Researcher: The target is nucleoside 2-deoxyribosyltransferase: MSETTSGGAPGTSLVDLSGLRVFVGGPIQYALGHDSFHPPLRDTIQAIVTAVTEAGATVFSAHVVERFGRDTPHFSPEDVSARDLDWMRRCDVFVPVLPADDGGGVMRTDGTHIEMGWASALGRPIVMVTPLPVPAGASHLLRGLPSVADVGGVDLAELRRDGPGELLLRLGKVGRDAVVTP

The starting nanobody, numbered sequentially along its chain, is: QVQLQESGGGLVQAGGSLRVSCAASGRTSRILTMAWFRQAPGKEREFLAAMSVTRTTKYGDSVRGRFTISRDYAKNSVDLQLDGLRPEDTAVYYCAAGTSLKPSTEPESYEYWGQGTQVTVSS

Computed backbone of the complex, before any changes:
């Protein structure tokens, strides 16, 4: 392996997430439209996966593996459940992406909420990417989760506008919980 | 950085009401929870109320039922409505803000603090 200069390489992250395993979740089935996956959610999840990967983390993502729903019919419910639970057991942090729905709550995603239940029960830190404040119509269990679990939040509109920098900072904190900068 | 500025303090008769307000400026997108504390001379800082962006609230036991916290999330401001005021409510009222979603009673959980606003309750 030749040693080559790498100073200033494109895509080098300002936050180092090397060694961190990040499970990125969110709707798949209810994000599928007539012709394609919901474009704003696809773009958001792609931006997150790209940024986290470029920062050095390992990413677990059903959206990537299932090509944003294109390959979802080729996976049995048993396969998806086993895969996602295995990812949850191996991840250091769960990042659910939860857009608003039209009715004052979050977009329906049965699987992501099951995964949040796993993450909280297993003591995995959660960083939600969702509208903040959390929509008033969201369930009590979603709104109250921070009282019983380690839950951070990043505003979805801000992430879309300014990029995933705040998410990366919060993930860096998870990976370096012994190194706290005031 | 985030800067917090309280307003709305003043002199009020016992039994009266007052509304204190806190406006945040700077990198306010980092603020997930805002809280109110107070401190009378010679006493420790006391937790009053907090509200997070998950729309959850927490109140200190001494003020439950008399004080009401509200937030304007678009303006990144938090208000505390003080009702049924008593002379023992006389204190400097401080706004605090933190980057955690969990409303906490502990002052060390909040990264940003205002300068405080005086509330004086006469008998």
């Amino acid at each position: 392996m030749s040693e080559t200069t790498s100073g200033g390489a494109p895509g080098t992250s300002l936050v180092d997430l090397s060694g961190l395993r990040v499970f990125v979740g969110g709707p798949i089935q209810y994000a599928l439209g007539h012709d394609s996956f919901h474009p704003p959610l696809r773009d958001t999840i792609q931006a997150i996966v790209t940024a986290v990967t470029e920062a050095g983390a390992t990413v677990f993502s059903a959206h990537v593996v299932e090509r944003f729903g294109r390959d979802t019919p080729h996976f049995s419910p048993e396969d998806v459940s086993a895969r996602d639970l295995d990812w949850m057991r191996r991840c250091d942090v769960f990042v659910p992406v939860l857009p608003a729905d039209d009715g004052g709550g979050v977009m329906r995603t049965d699987g992501t909420h099951i995964e949040m239940g796993w993450a909280s029960a297993l003591g995995r830190p959660i960083v939600m990417v969702t509208p903040l404040p959390v929509p008033a119509g969201a369930s009590h269990l979603l709104r109250g989760l921070p009282s019983v679990a380690d839950v951070g939040g990043v505003d979805l509109a801000e992430l879309r506008r300014d990029g995933p920098g705040e998410l990366l900072l919060r993930l860096g904190k998870v990976g370096r919980d012994a190194v706290v900068t005031p | 950085q985030v800067q917090l500025q309280e307003s709305g303090g003043g002199l009020v008769q016992a039994g009266g009401s007052l509304r204190v307000s806190c406006a945040a400026s700077g990198r306010t997108s980092r603020i997930l929870t805002m809280a109110w504390f107070r401190q009378a001379p010679g006493k420790e800082r006391e937790f009053l109320a907090a509200m997070s962006v998950t729309r959850t609230t927490k109140y200190g036991d001494s003020v439950r039922g008399r004080f009401t916290i509200s937030r304007d999330y678009a303006k990144n401001s938090v208000d505390l409505q003080l009702d049924g005021l008593r002379p023992e409510d006389t204190a400097v009222y401080y706004c605090a803000a933190g980057t955690s979603l969990k409303p906490s009673t502990e002052p060390e959980s909040y990264e940003y603090w205002g300068q405080g606003t005086q509330v004086t309750v006469s008998s």

Modeller: All structures and binding outcomes here are computational estimates, and none has been measured.

Researcher: The first mutant is R30L+T54N+T99A, with one replacement in each of the binder's CDR loops. The starting design has no reliable pose, so the old residues have no known partners. What happens?

Modeller: Predicted affinity decreases. The mutant has no dependable pose either, so contacts cannot explain the loss, and the starting design remains the parent sequence.

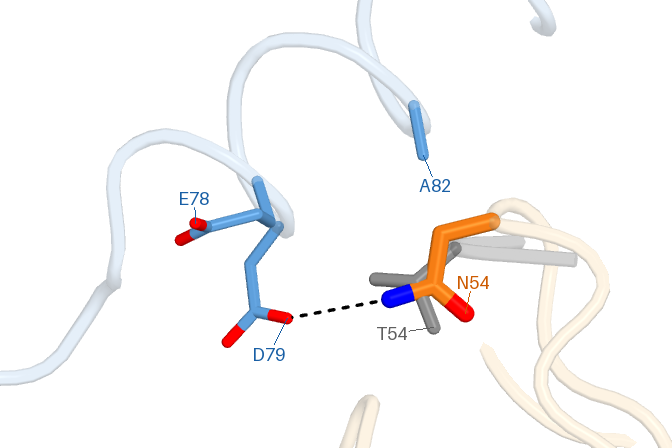
T54N near target Glu78, Asp79 and Ala82, with the old binder laid onto the new pose; in close-ups the old side chain is gray, the new one orange and the target's residues blue. Each close-up shows one of several predicted models, with close polar atoms joined by dashes; a bond that most other predictions lack is treated as absent in the text.

Researcher: What about T54F alone, at that same CDR2 threonine?

Modeller: It is predicted to boost binding and becomes the parent sequence. A pose emerges in which Phe54 nestles against the target's Met128, Leu132, Val134, Arg143, Pro146 and Val151. The ring probably anchors the binder by covering this largely hydrophobic patch.

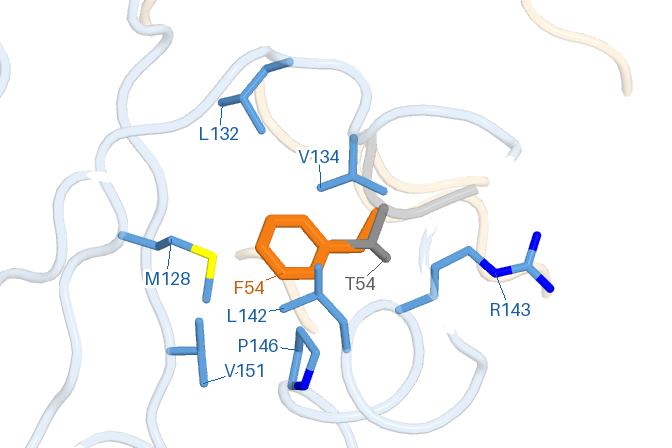
T54F with target Met128, Leu132, Val134, Arg143, Pro146 and Val151.

Researcher: In that pose, Arg30 in CDR1 makes a backbone hydrogen bond to the target's Arg170. How does R30H fare?

Modeller: Predicted affinity is essentially unchanged, so the parent sequence stays. His30 only grazes the target's Glu166 and Arg170, which suggests the arginine side chain contributes little.

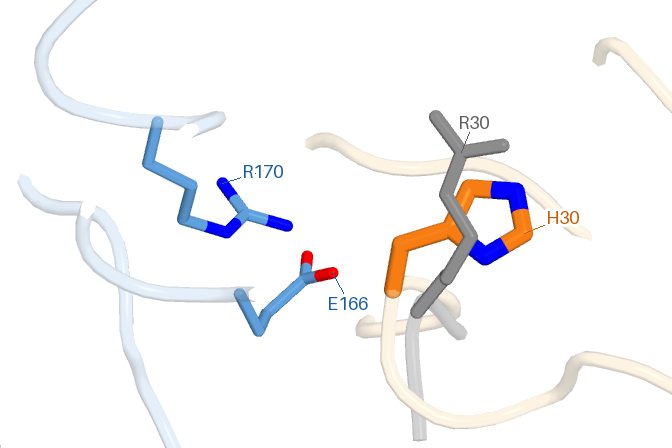
R30H with target Glu166 and Arg170.

Researcher: Next is L101K in CDR3. Leu101 rests against the target's Pro146, Val151 and Gly152.

Modeller: That brings a large predicted loss, and the pose becomes uncertain. A long, charged side chain is probably hard to accommodate against this nonpolar surface.

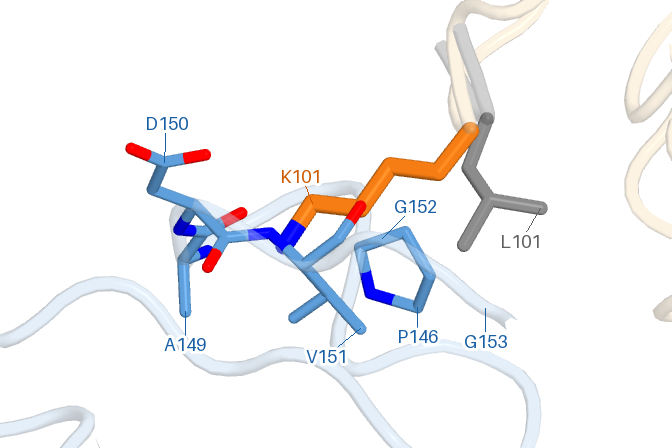
L101K laid onto the earlier pose, with target Pro146, Val151 and Gly152.

Researcher: And R30K+R55A+L101I? Arg30 and Leu101 sit as before. Arg55 in CDR2 lies along the target's Pro133 to Ala136 loop and Arg143, hydrogen bonding to the Val134 backbone.

Modeller: Predicted affinity decreases sharply, with no trustworthy pose. Alanine is too short to cover that loop as arginine does, and isoleucine changes the shape at 101, but the responsible replacement cannot be singled out.

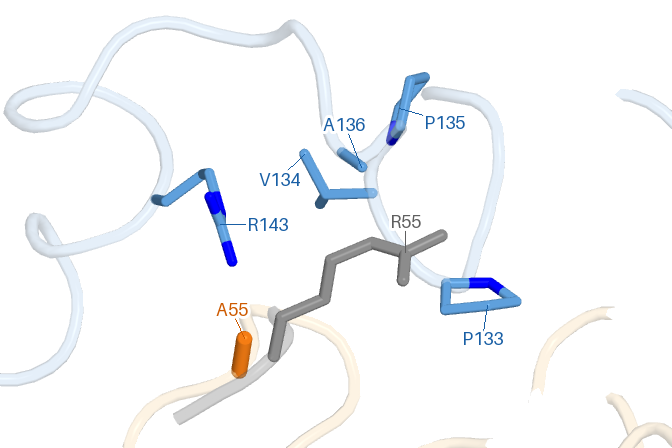
R55A with target Pro133, Val134, Pro135, Ala136 and Arg143.

Researcher: Lys102 in CDR3 just brushes the target's Pro146 and Ala149. What does K102R do?

Modeller: Predicted binding holds level, and the parent sequence is retained. Arg102 lightly contacts those residues and the target's Ser147. The replacement keeps the charge and appears to add no firm interaction here.

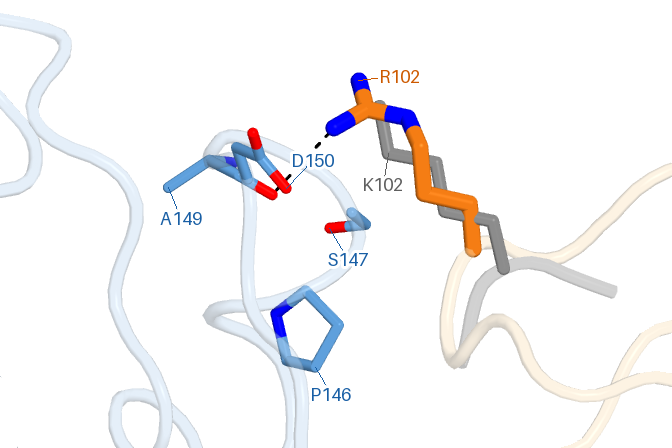
K102R with target Pro146, Ser147 and Ala149.

Researcher: Now R30D+T99I. Both Arg30 and Thr99, in CDR3, make backbone hydrogen bonds to the target's Arg170.

Modeller: The pair is predicted to diminish binding. Ile99 keeps its bond, but Asp30 puts a negative charge near the target's Glu166, and the binder's Arg55 no longer lies against target Val134. Repulsion is a plausible cause, though isoleucine may share the blame.

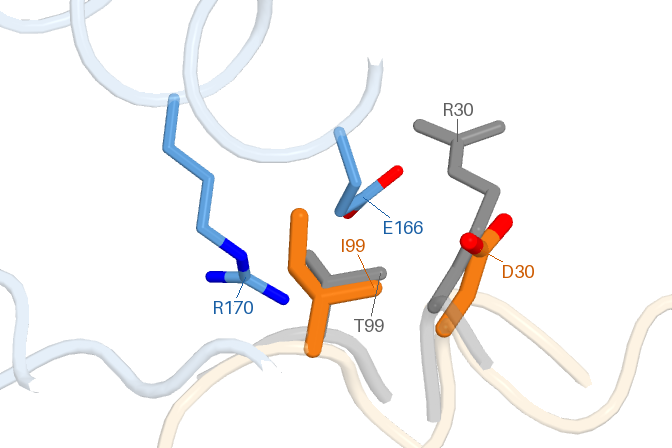
R30D and T99I with target Glu166 and Arg170.

Researcher: What of S29T+L101Q? Ser29 in CDR1 touches and hydrogen bonds to the target's Glu158, while Leu101 covers target Pro146, Val151 and Gly152.

Modeller: The predicted loss is large, and the binder cannot be placed reliably. Glutamine may suit that surface poorly, being long and polar like lysine, or threonine's extra methyl may crowd Glu158.

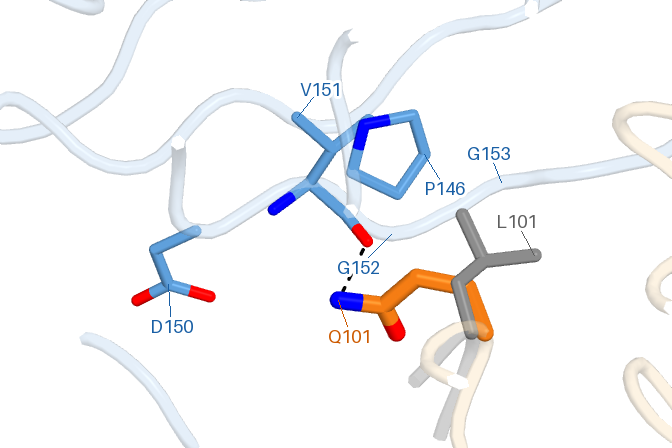
L101Q with target Pro146, Val151 and Gly152.

Researcher: Then F54S+K102M. Phe54 occupies the target's hydrophobic patch, and Lys102 is at the fringe near target Pro146 and Ala149.

Modeller: Predicted affinity falls steeply and no clear pose remains. Serine could cover little of the patch, making it the likelier cause, although methionine's effect is not isolated.

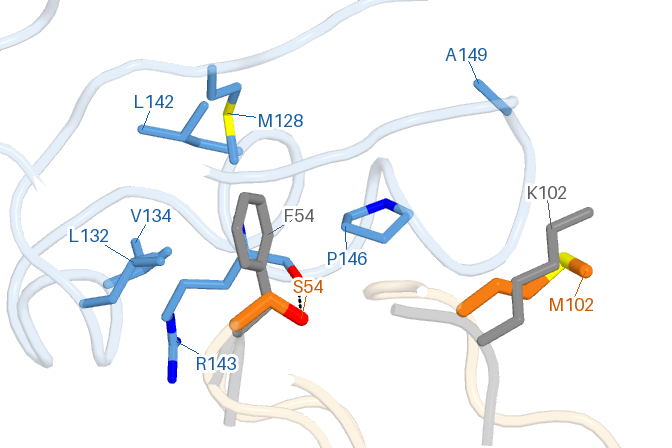
F54S and K102M with target Met128, Leu132, Val134, Arg143, Pro146 and Ala149.

Researcher: V53P+F54G+R55Y changes a run of CDR2. Val53 touches the target's Leu132 and pairs backbone to backbone with its Val134. Phe54 sits in the patch, and Arg55 follows the target's Pro133 to Ala136 loop.

Modeller: This is predicted to diminish binding greatly, leaving the pose unresolved. Proline has no backbone NH and restricts the loop's shape, glycine removes the ring, and tyrosine replaces a flexible side chain with a stiff one. Any could contribute.

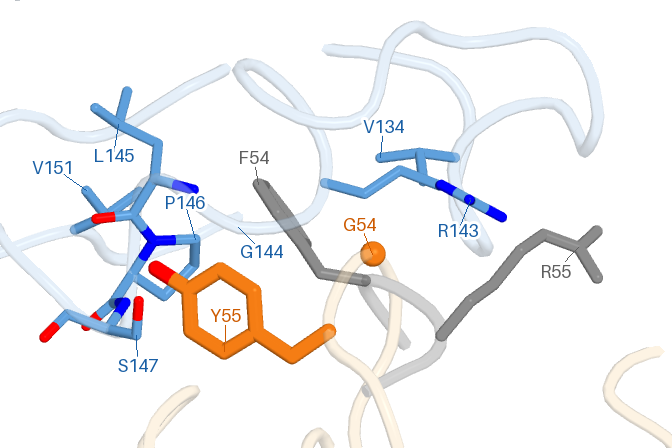
F54G and R55Y laid onto the earlier pose, with target Val134, Arg143, Pro146 and Val151.

Researcher: How about F54Y, which adds a hydroxyl to the ring lying among the target's Met128, Val134, Pro146 and their neighbors?

Modeller: Predicted affinity decreases drastically, and the pose is no longer credible. The site probably lacks either room or a hydrogen bonding partner for the hydroxyl, so an aromatic ring alone is not enough.

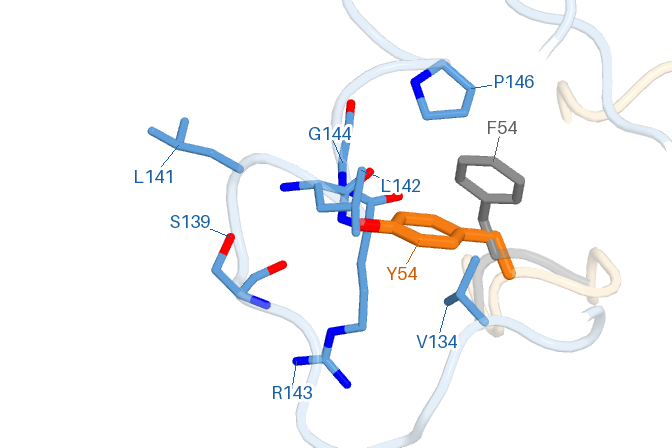
F54Y laid onto the earlier pose, with target Val134, Leu142, Arg143 and Pro146.

Researcher: Next comes R30H+L101T+K102R. On the target, Arg30 bonds through backbone to Arg170, Leu101 meets Pro146, Val151 and Gly152, and Lys102 skims Pro146 and Ala149.

Modeller: It gives a predicted gain and becomes the parent sequence. Thr101 still touches Pro146 and Gly152 and adds a hydrogen bond to the Val151 backbone. Arg102 lies against the target's Ser147 and bonds to the backbones of Pro146 and Ser147, while His30 keeps the Arg170 bond.

Elsewhere, the binder's Arg27 gains a salt bridge to target Glu166, but its Ser29 loses the bond to Glu158 and its Phe54 leaves Leu132. R30H and K102R were each neutral alone, so threonine or the combination probably matters, perhaps by letting CDR3 reach exposed target backbone.

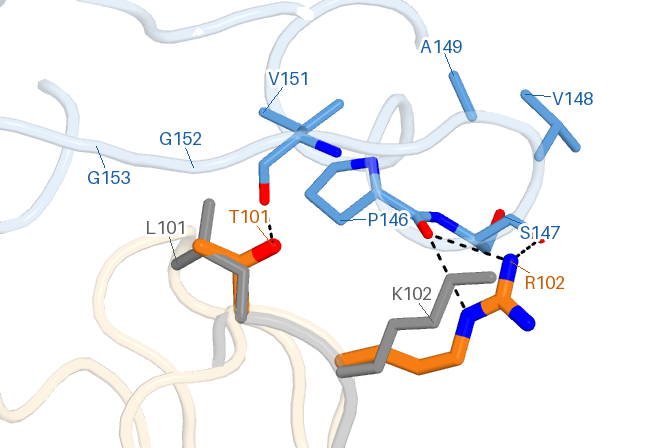
L101T and K102R with target Pro146, Ser147, Val151 and Gly152.

Researcher: What about R27Y+R55Q? Arg27 in CDR1 has that salt bridge to Glu166. Arg55 contacts the target's Pro133, Pro135, Ala136 and Arg143 and bonds to its Val134 backbone.

Modeller: Predicted affinity increases, and both replacements enter the parent sequence. Tyr27 hydrogen bonds to Glu166. Gln55 keeps Pro133, Ala136 and the Val134 bond, and adds a backbone hydrogen bond to Arg143. The binder's Ser29 also regains its bond to target Glu158. Removing a positive charge beside Arg143 may help, though the replacements cannot be separated.

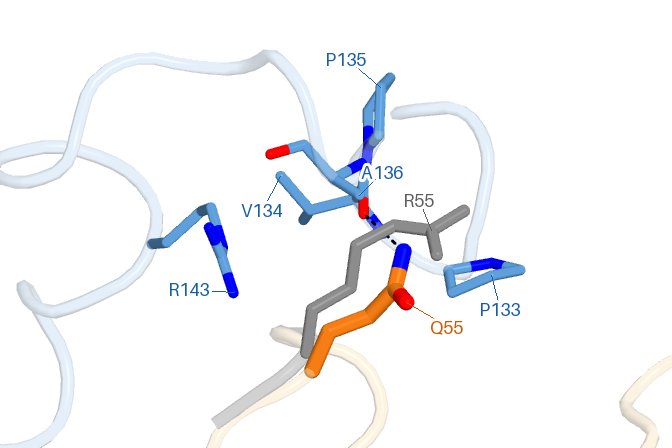
R55Q with target Pro133, Val134, Pro135, Ala136 and Arg143.

Researcher: T99P+E106P puts prolines into CDR3. Thr99 has its backbone bond to the target's Arg170, and Glu106 has no persistent partner on the target.

Modeller: The mutant is predicted to boost binding and takes over as the parent sequence. Pro99 keeps the bond, and Pro106 makes no lasting contact. In CDR1, Tyr27 now leans on the target's Glu166 and His30 hydrogen bonds to it. One or both prolines may stiffen CDR3 in a suitable shape, but the local contacts do not explain the gain.

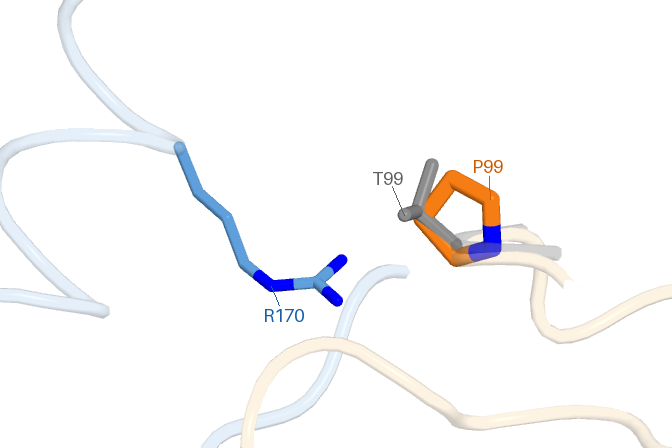
T99P with target Arg170.

Researcher: And F54I+T56D? Phe54 now contacts the target's Met128, Val134, Arg143, Pro146 and Val151, and Thr56 rests on that same Arg143.

Modeller: There is a heavy predicted loss, with no settled pose. Isoleucine is hydrophobic but may not fill the space of a flat ring. Aspartate might have paired with Arg143, yet any such benefit does not rescue this mutant.

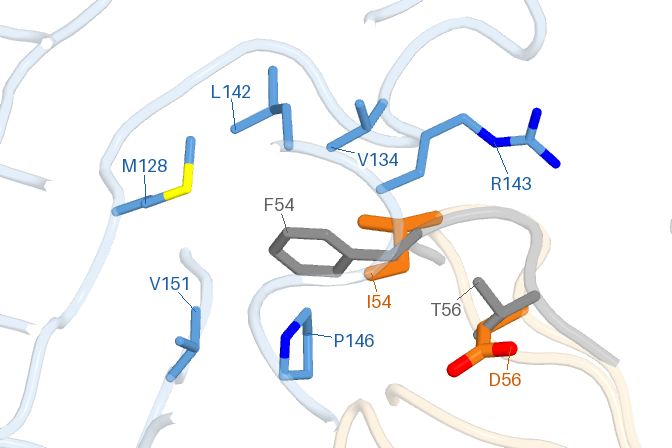
F54I and T56D laid onto the earlier pose, with target Met128, Val134, Arg143, Pro146 and Val151.

Researcher: How does H30F+Q55G fare? His30 bonds to the target's Glu166 and, through backbone, Arg170. Gln55 touches target Pro133 and Ala136 and bonds to Val134 and Arg143.

Modeller: Predicted affinity drops a long way and the placement becomes doubtful. Phenylalanine cannot reproduce histidine's side-chain hydrogen bond, while glycine gives up glutamine's contacts and may loosen CDR2. Either could be responsible.

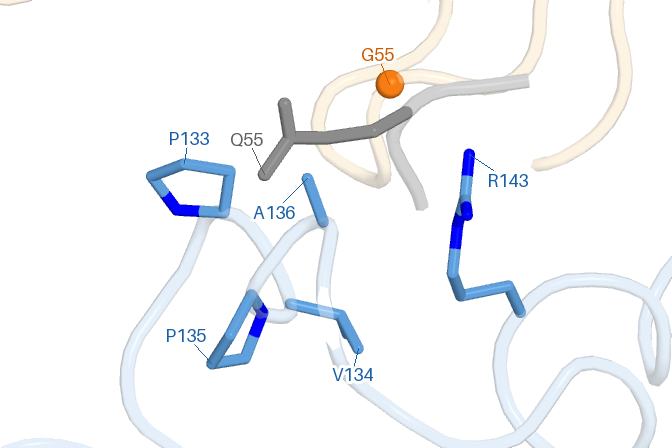
Q55G laid onto the earlier pose, with target Pro133, Val134, Ala136 and Arg143.

Researcher: Now F54V+T101V. Phe54 is in its patch, and Thr101 touches the target's Pro146 and Gly152 while bonding to its Val151 backbone.

Modeller: This is predicted to diminish binding severely, again without a reliable pose. Valine is much smaller than phenylalanine, and at 101 it mimics threonine's shape without the hydroxyl. Both plausibly hurt, but their shares are unknown.

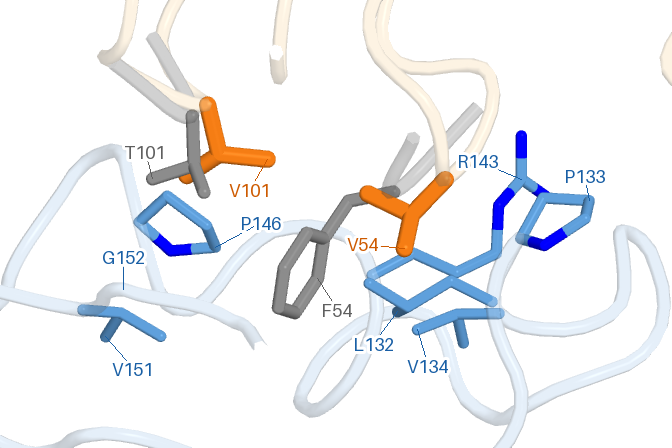
F54V and T101V laid onto the earlier pose, with target Val134, Arg143, Pro146, Val151 and Gly152.

Researcher: Which design comes out best overall?

Modeller: The one carrying R27Y+R30H+T54F+R55Q+T99P+L101T+K102R+E106P. Its predicted binding is far better than the start's, though the modelled interface is only moderately certain. Its sequence is: QVQLQESGGGLVQAGGSLRVSCAASGYTSHILTMAWFRQAPGKEREFLAAMSVFQTTKYGDSVRGRFTISRDYAKNSVDLQLDGLRPEDTAVYYCAAGPSTRPSTPPESYEYWGQGTQVTVSS

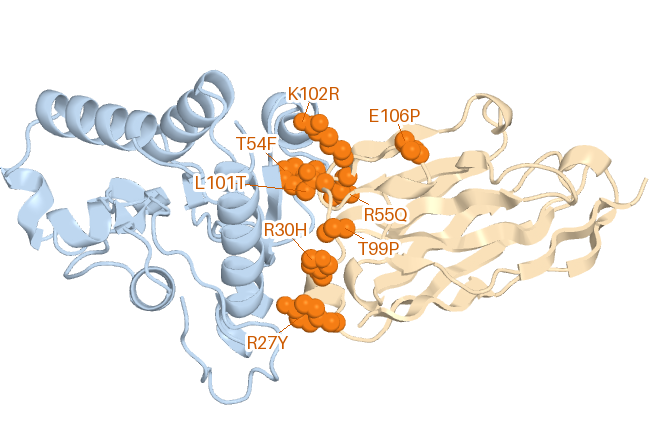
The final complex, with the target pale blue, the binder pale orange and the side chains that differ from the start as orange spheres.

Researcher: So what does this target want from a binder?

Modeller: Above all, the predictions favor phenylalanine at binder position 54, against the target's hydrophobic patch around Met128, Val134, Pro146 and Val151. Beside it, Val53 and a neutral, polar Gln55 bond to the backbone of target Val134, with Thr56 on target Arg143 and framework Tyr73 on target Pro133.

In CDR3, they favor a small hydroxyl-bearing Thr101 with Arg102, reaching the target's backbone at Val151 and Pro146. Prolines at 99 and 106 are favored as a pair, and the backbone bond from position 99 to target Arg170 survives with threonine, isoleucine or proline. In CDR1, they favor hydrogen bond donors facing the target's acids: Tyr27 and His30 at Glu166, and Ser29 at Glu158. The binder's Leu32 adds contact with target Gly153 and Arg170.

The clearest things to avoid are tyrosine at 54 and lysine at 101. On evidence mostly from combined replacements, the predictions also disfavor smaller residues at 54, glutamine, isoleucine or valine at 101, alanine or glycine at 55, and a negative charge at 30 beside the target's Glu166.